Interviewer: The target is an Rrf2 family transcriptional regulator from Verrucomicrobiota.

Target sequence: MRISQKLDYASRAMVHLARKHDGQSVVRADDIAESEAIPSSFLAQILHELKRTGLVTSRRGKTGGWKLASAPAETTLLSVVEALEPESLGQHFDTSGDSGAAVSKTWEEVRQISREILEKHTLESMATSAEPMFYI

Starting minibinder sequence: SREEDERKLFQVLEGLLESDPNISDEELIDAFLDYLDMPDDENVRRRLRRLFRRFMRARRAARQ

Backbone model:
Amino acid sequence: MRISQKLDYASRAMVHLARKHDGQSVVRADDIAESEAIPSSFLAQILHELKRTGLVTSRRGKTGGWKLASAPAETTLLSVVEALEPESLGQHFDTSGDSGAAVSKTWEEVRQISREILEKHTLESMATSAEPMFYI
Amino acid sequence: SREEDERKLFQVLEGLLESDPNISDEELIDAFLDYLDMPDDENVRRRLRRLFRRFMRARRAARQ
């Protein structure tokens, strides 16, 4: 799995929206960009894509802004990755050559473990966590 | 400042075009209205079309 700069920025934006989430309020794009240190060109791209995939909604006008489309507890980091860069979850390689099948099996295991980790982390848990979930 | 505001608007437009190279002019306007929390009426859309034409000229000049 490869974590791009866009995916990192998008994750910050989504956790920010989760932290502000009350079901009604919206957050201005400028406030997200400032609070999370995200360049405007990246944030515009990110919010556009997140809206197209249904993870966020926007409200226009003087009191407009952005909010999560679903509850923070129902949105996983996996869903953010799948919406923005599904290819970052790894690719399937052909199984050519004497060793191709065995090597491919290892890559599939890595890919599956990565998906499981991303599915465990909800926006709610990331927005409210003050300590790591694991101490040992 | 007005110059800083215009630069920011152009950065937003550049980001949207990079995200969706096949975006239609009207979809680009919609995405821009969403990002900047602007009212959706014909006067605003007309002003945005002028802005986009200016942006495209500047973008073309910079790519020469």

Designer: All structures and outcomes here are computed predictions, untested by experiment.

Interviewer: Where does valine in place of the binder's Ser19 stand relative to the starting design?

Designer: Behind it in predicted binding. Ser19 rests against the target's Gln45 and Glu49 and hydrogen-bonds to the latter. Valine's side chain cannot make that bond, which may be why the variant has no reliable placement.

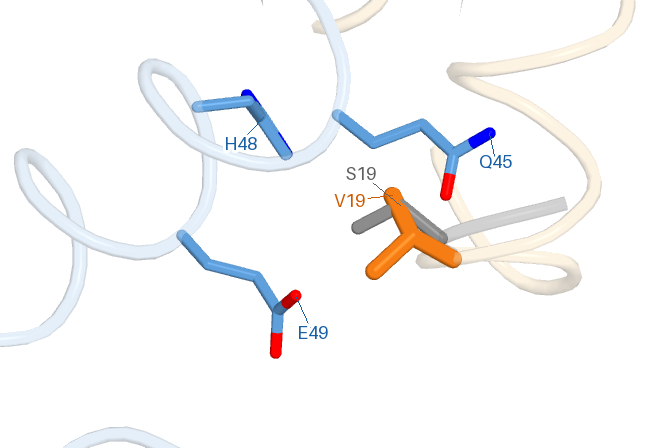
Valine in place of Ser19 near target Gln45, His48 and Glu49, with the old side chain gray, the new orange and target residues blue. In every panel, a dashed line is a polar contact in that particular model; the text counts only contacts that most of the models share.

Interviewer: How would you categorise aspartate in place of Ala31?

Designer: Strongly affinity-reducing, as modelled. Ala31, in the second helix, only grazes the target's His48. A larger, charged group may not fit there, but the variant's position is too uncertain to tell.

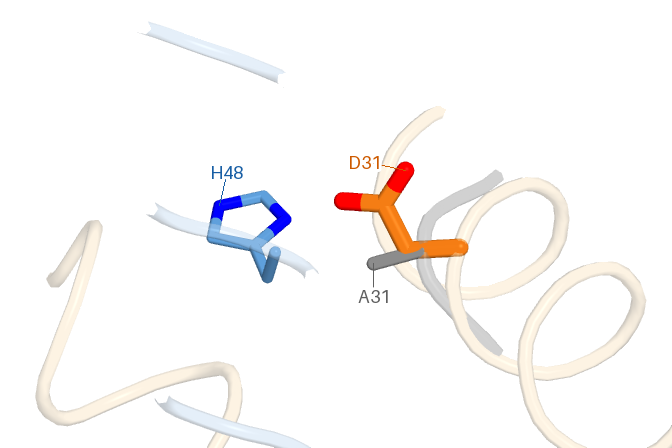
Aspartate in place of Ala31, near target His48.

Interviewer: Is methionine in place of Asp20 tolerated without loss of affinity?

Designer: No, predicted affinity falls sharply, and no dependable complex emerges. Asp20 forms a salt bridge from a binder loop to the target's Arg52, which uncharged methionine cannot replace.

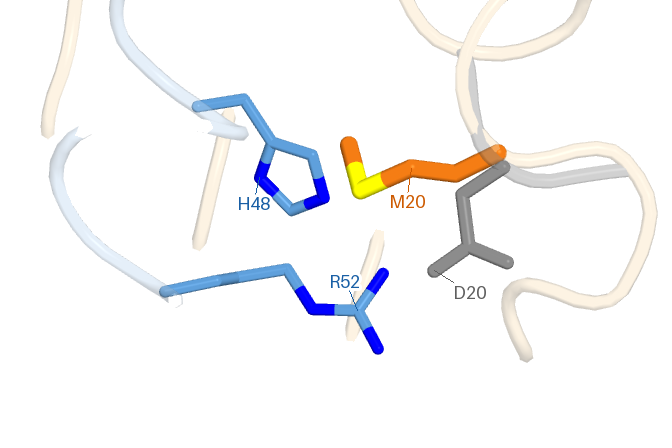
Methionine in place of Asp20, overlaid on the earlier pose, with target His48 and Arg52.

Interviewer: Where does the binder stand with leucine in place of Gln11 and aspartate in place of Tyr35?

Designer: Far behind in the predictions, with its placement unresolved. Gln11 merely brushes the target's Ser40 and Ser41, whereas Tyr35 lies against its Ala29, Leu43, Ala44 and Leu47. Putting a charge on that hydrophobic patch is the likelier problem, though the substitutions are not separated.

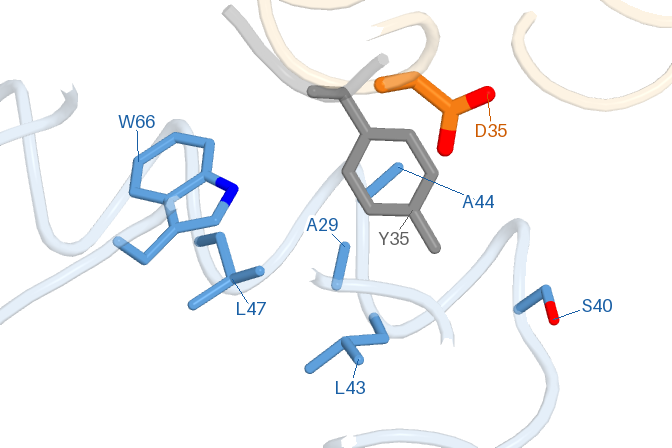
Aspartate in place of Tyr35, with target Ala29, Leu43, Ala44 and Leu47.

Interviewer: How do you class alanine in place of Val12 together with glutamine in place of Leu16?

Designer: As a large loss of predicted affinity, leaving no trustworthy pose. Both original residues reach from the first helix to the target's Ala44, and Leu16 also meets its His48. Shrinking one and making the other polar probably weakens this packing, but either could be responsible.

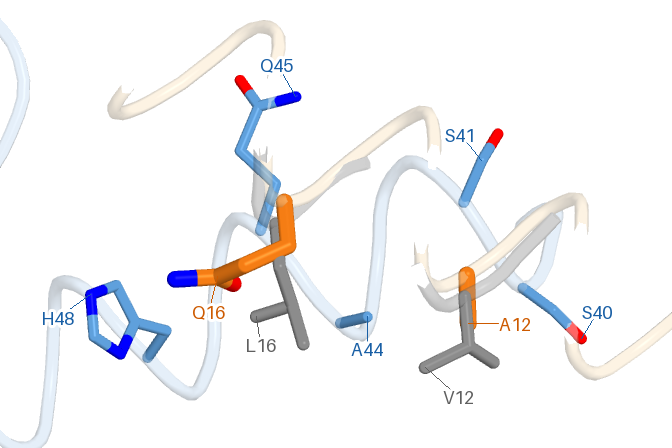
Alanine in place of Val12 and glutamine in place of Leu16, overlaid on the earlier pose, with target Ala44 and His48.

Interviewer: Is histidine in place of Leu36 tolerated?

Designer: Yes, and predicted affinity even improves, so it is carried forward. Leu36, at the end of the second helix, has no consistent target contact, and histidine only skims the target's Arg28. The binder's Asp34 also stops packing against target Ser58. These contacts don't explain the gain.

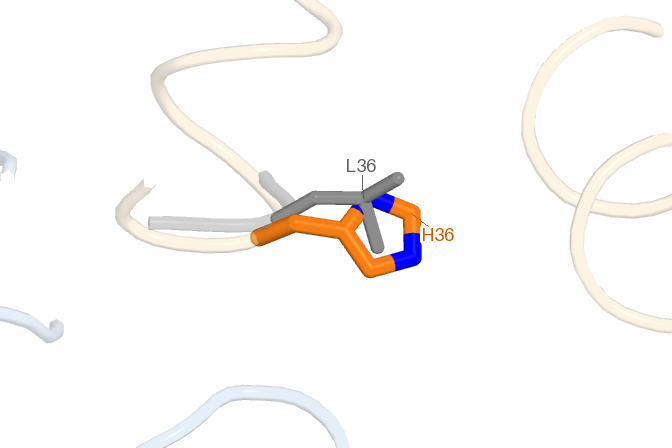
Histidine in place of Leu36, with no target residue close enough to draw.

Interviewer: Where does phenylalanine in place of Tyr35 stand against the best design so far?

Designer: Behind it, as computed. The ring still covers the hydrophobic patch and adds target Ser40, while the binder's Asp37 gains a hydrogen bond to target Gly65. However, position 35 loses its backbone hydrogen bond to target Trp66. Tyrosine may seat this segment better.

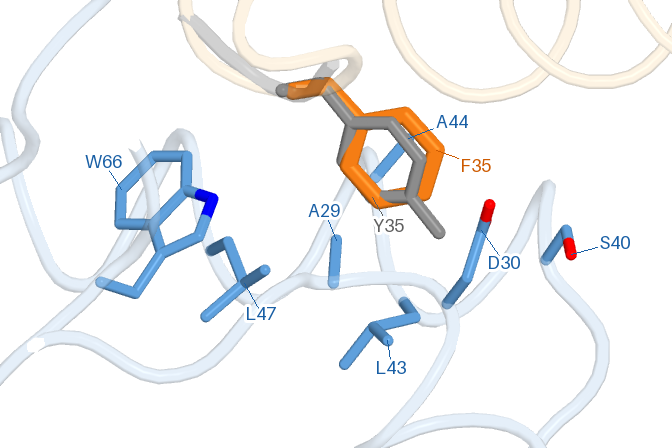
Phenylalanine in place of Tyr35, with target Ala29, Ser40, Leu43, Ala44, Leu47 and Trp66.

Interviewer: Which category fits asparagine in place of Asp37?

Designer: Affinity-enhancing by prediction, and it is kept. This loop residue gives up a salt bridge to the target's Arg28, stays against its Gly61, Gly64 and Gly65, and gains hydrogen bonds to its backbone at Arg59 and Gly65. The binder's His36 adds a backbone hydrogen bond to Arg28. An amide can donate hydrogen bonds to backbone carbonyls, as a carboxylate cannot, which plausibly helps.

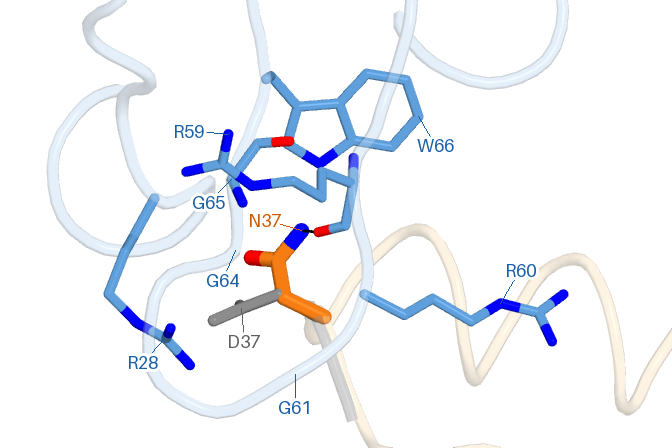
Asparagine in place of Asp37, with target Arg28, Arg59, Gly61, Gly64 and Gly65.

Interviewer: Does affinity hold with aspartate in place of Ser19?

Designer: No, it is predicted to drop. Aspartate gains a salt bridge to target Lys6, and the binder's Ala31 settles against target His48. But a like-charge encounter replaces the hydrogen bond to target Glu49, and the binder's Asp20 loses its bridge to Arg52. Those costs apparently outweigh the gains.

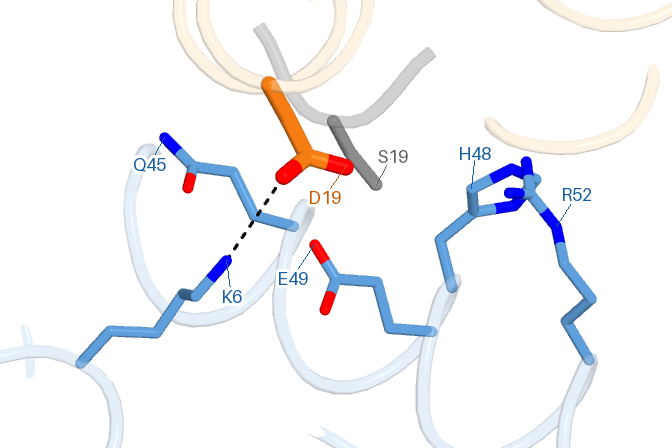
Aspartate in place of Ser19, with target Lys6, Gln45, Glu49 and Arg52.

Interviewer: How does aspartate in place of Arg45 compare with the best design so far?

Designer: It falls behind in modelled binding. Arg45, in the third helix, sits near the target's Arg60, so reversing its charge might seem helpful. Yet aspartate finds no lasting partner, and the binder's Asp34 loses its packing against target Trp66. Arg45 may help indirectly, perhaps by supporting the fold.

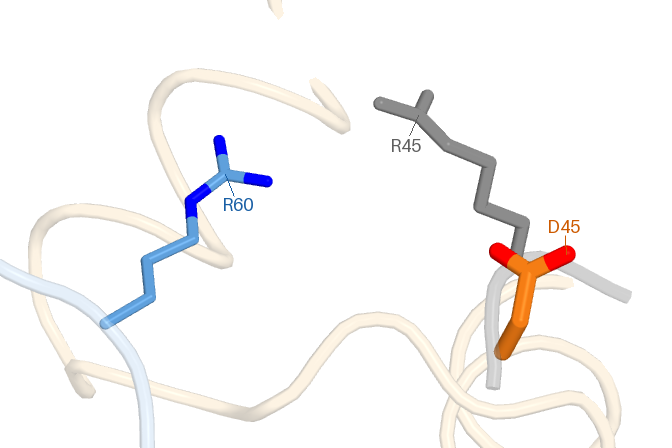
Aspartate in place of Arg45, with target Arg60.

Interviewer: How would you categorise glutamate in place of Ser19?

Designer: Strongly affinity-reducing in the prediction. Glutamate brings negative charge beside the target's Glu49 and loses serine's hydrogen bond. It bridges to target Arg52 while the binder's Asp20 loses that bridge, suggesting the two acids compete for one partner.

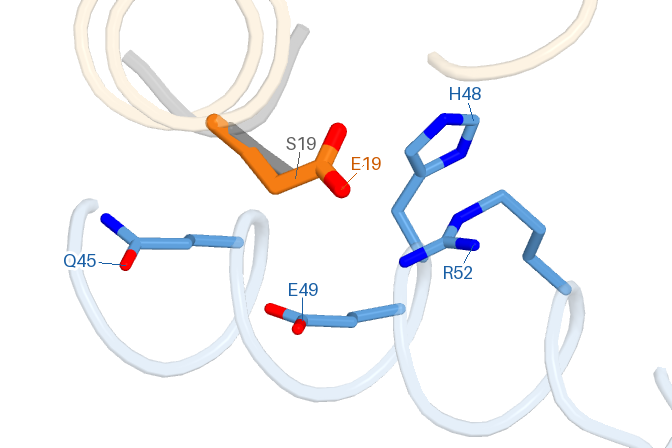
Glutamate in place of Ser19, with target Gln45, Glu49 and Arg52.

Interviewer: Is a step with glutamate in place of Asp20 and serine in place of Asn37 tolerated?

Designer: Yes, expected affinity rises, and both are carried forward. The longer glutamate keeps the bridge to target Arg52, lies against that residue and hydrogen-bonds to target His48. Serine retains the bonds to target Gly61 and Gly65 but drops the one to Arg59. The binder's Glu18 also comes to rest on target Gln45. Neither substitution can be credited alone.

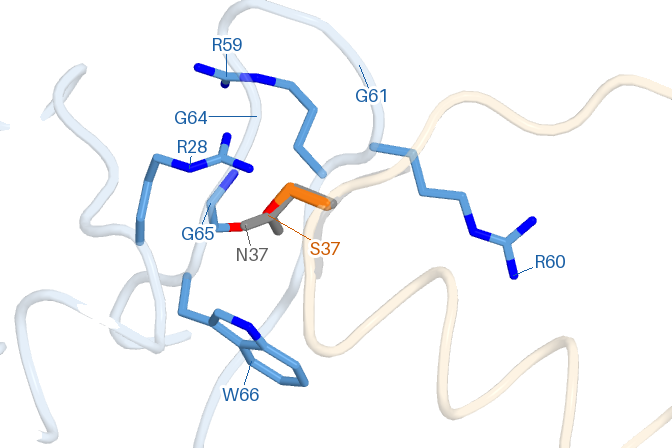
Serine in place of Asn37, with target Arg59, Gly61, Gly64 and Gly65.

Interviewer: Where do threonine in place of Gln11 and tyrosine in place of Asp34 leave the binder?

Designer: Far behind the best design so far in predicted binding, without a credible docking position. Gln11 is peripheral, but Asp34 bridges to the target's Lys51 and Arg60 and contacts its Trp66. Swapping that acid for a bulky neutral ring is the probable cause, though this step doesn't isolate it.

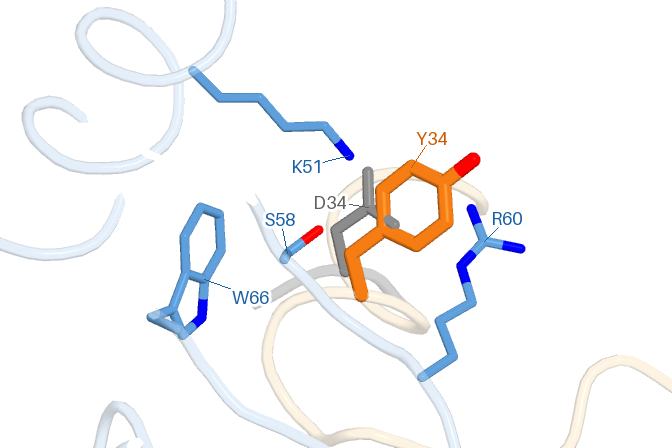
Tyrosine in place of Asp34, overlaid on the earlier pose, with target Lys51, Ser58, Arg60 and Trp66.

Interviewer: How do you class glutamine in place of Glu20 with glutamate in place of Leu33?

Designer: Affinity-reducing, as computed. Glutamine keeps the hydrogen bond to target His48 but loses both the bridge and the packing with Arg52. Glu33 stays against target Arg60 and adds a salt bridge to it. This fits a need for negative charge at position 20, although Glu33 may carry its own cost.

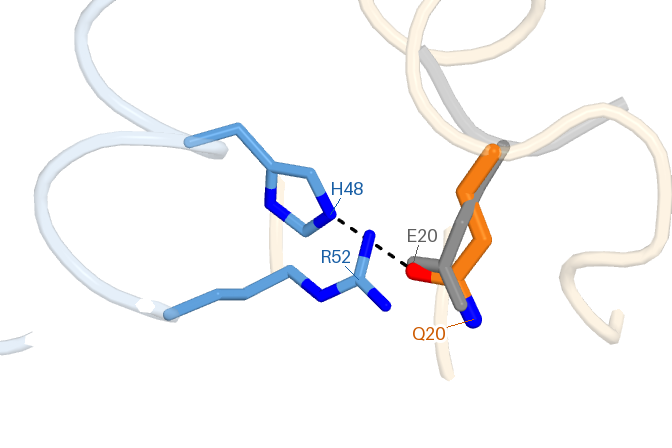
Glutamine in place of Glu20, with target His48 and Arg52.

Interviewer: Is serine in place of Glu18 tolerated?

Designer: Yes, with predicted affinity about unchanged. Glu18 leans on the target's Gln45, which serine scarcely reaches, so that contact seems to matter little. The best design so far keeps Glu18.

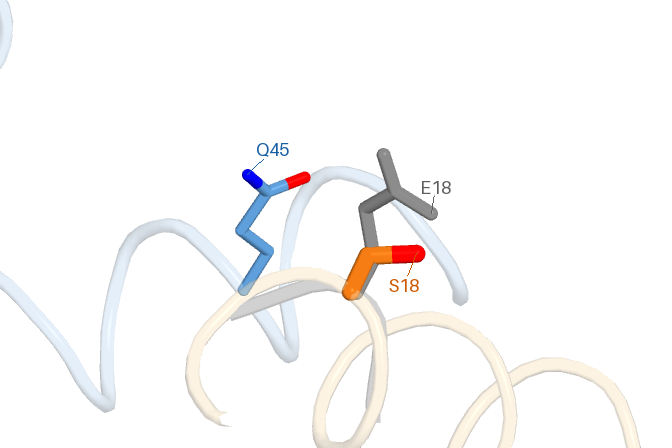
Serine in place of Glu18, with target Gln45.

Interviewer: Where does aspartate in place of Gly15 stand?

Designer: Far behind in predicted binding. Gly15 makes only glancing contact with the target's Ser41 and Gln45, and Asp15 hydrogen-bonds to both. New contacts also join binder Val12, Ala31 and Asp34 to target Ser41, His48 and Ser58, respectively. But binder Val12 and Leu16 come off target Ala44, and Glu18 leaves Gln45. The added side chain seems to displace the first helix.

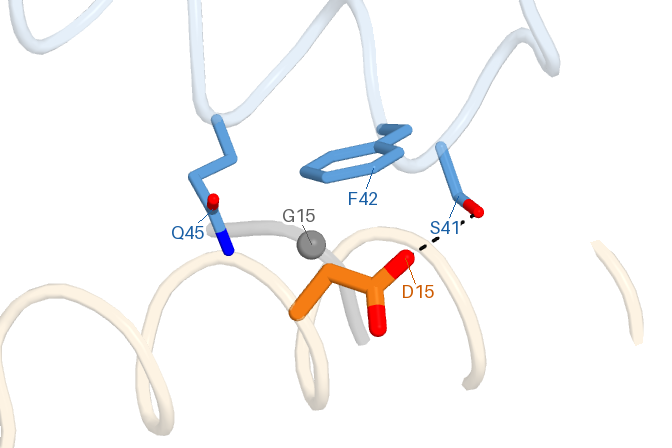
Aspartate in place of Gly15, with target Ser41, Phe42 and Gln45.

Interviewer: Which design is best overall?

Designer: The one with glutamate in place of Asp20, histidine in place of Leu36 and serine in place of Asp37. It is predicted to bind far better than the start, with a confidently modelled interface.

Its sequence: SREEDERKLFQVLEGLLESEPNISDEELIDAFLDYHSMPDDENVRRRLRRLFRRFMRARRAARQ

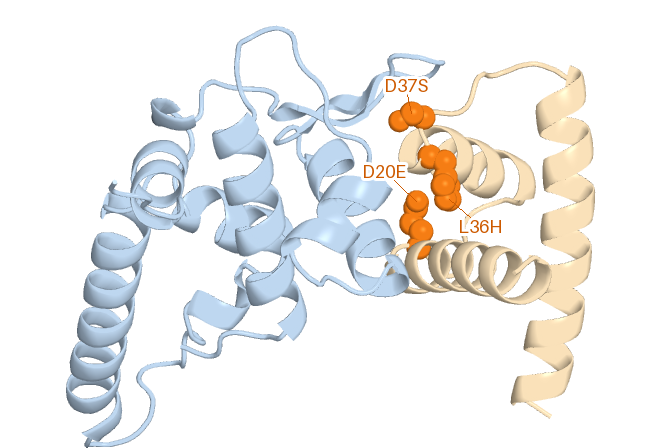
The final complex, with the target pale blue, the binder pale orange and side chains that differ from the start as orange spheres.

Interviewer: What does this target want from a binder?

Designer: The predictions favor tyrosine at binder position 35 on the target's hydrophobic patch, with nonpolar Val12 and Leu16 over target Ala44. They favor acids at 34, facing target Lys51 and Arg60, and at 20, where glutamate reaches both target Arg52 and His48. Serine suits 19, beside target Glu49, histidine suits 36, and a neutral hydrogen-bond donor suits 37, along the target's glycine-rich loop.

They also favor keeping Gly15 and Ala31 small and uncharged, retaining Arg45, and avoiding acids or valine at 19. New salt bridges and hydrogen bonds are not expected to help when they cost the binder its hold on target Ala44 or the pairing of position 20 with Arg52.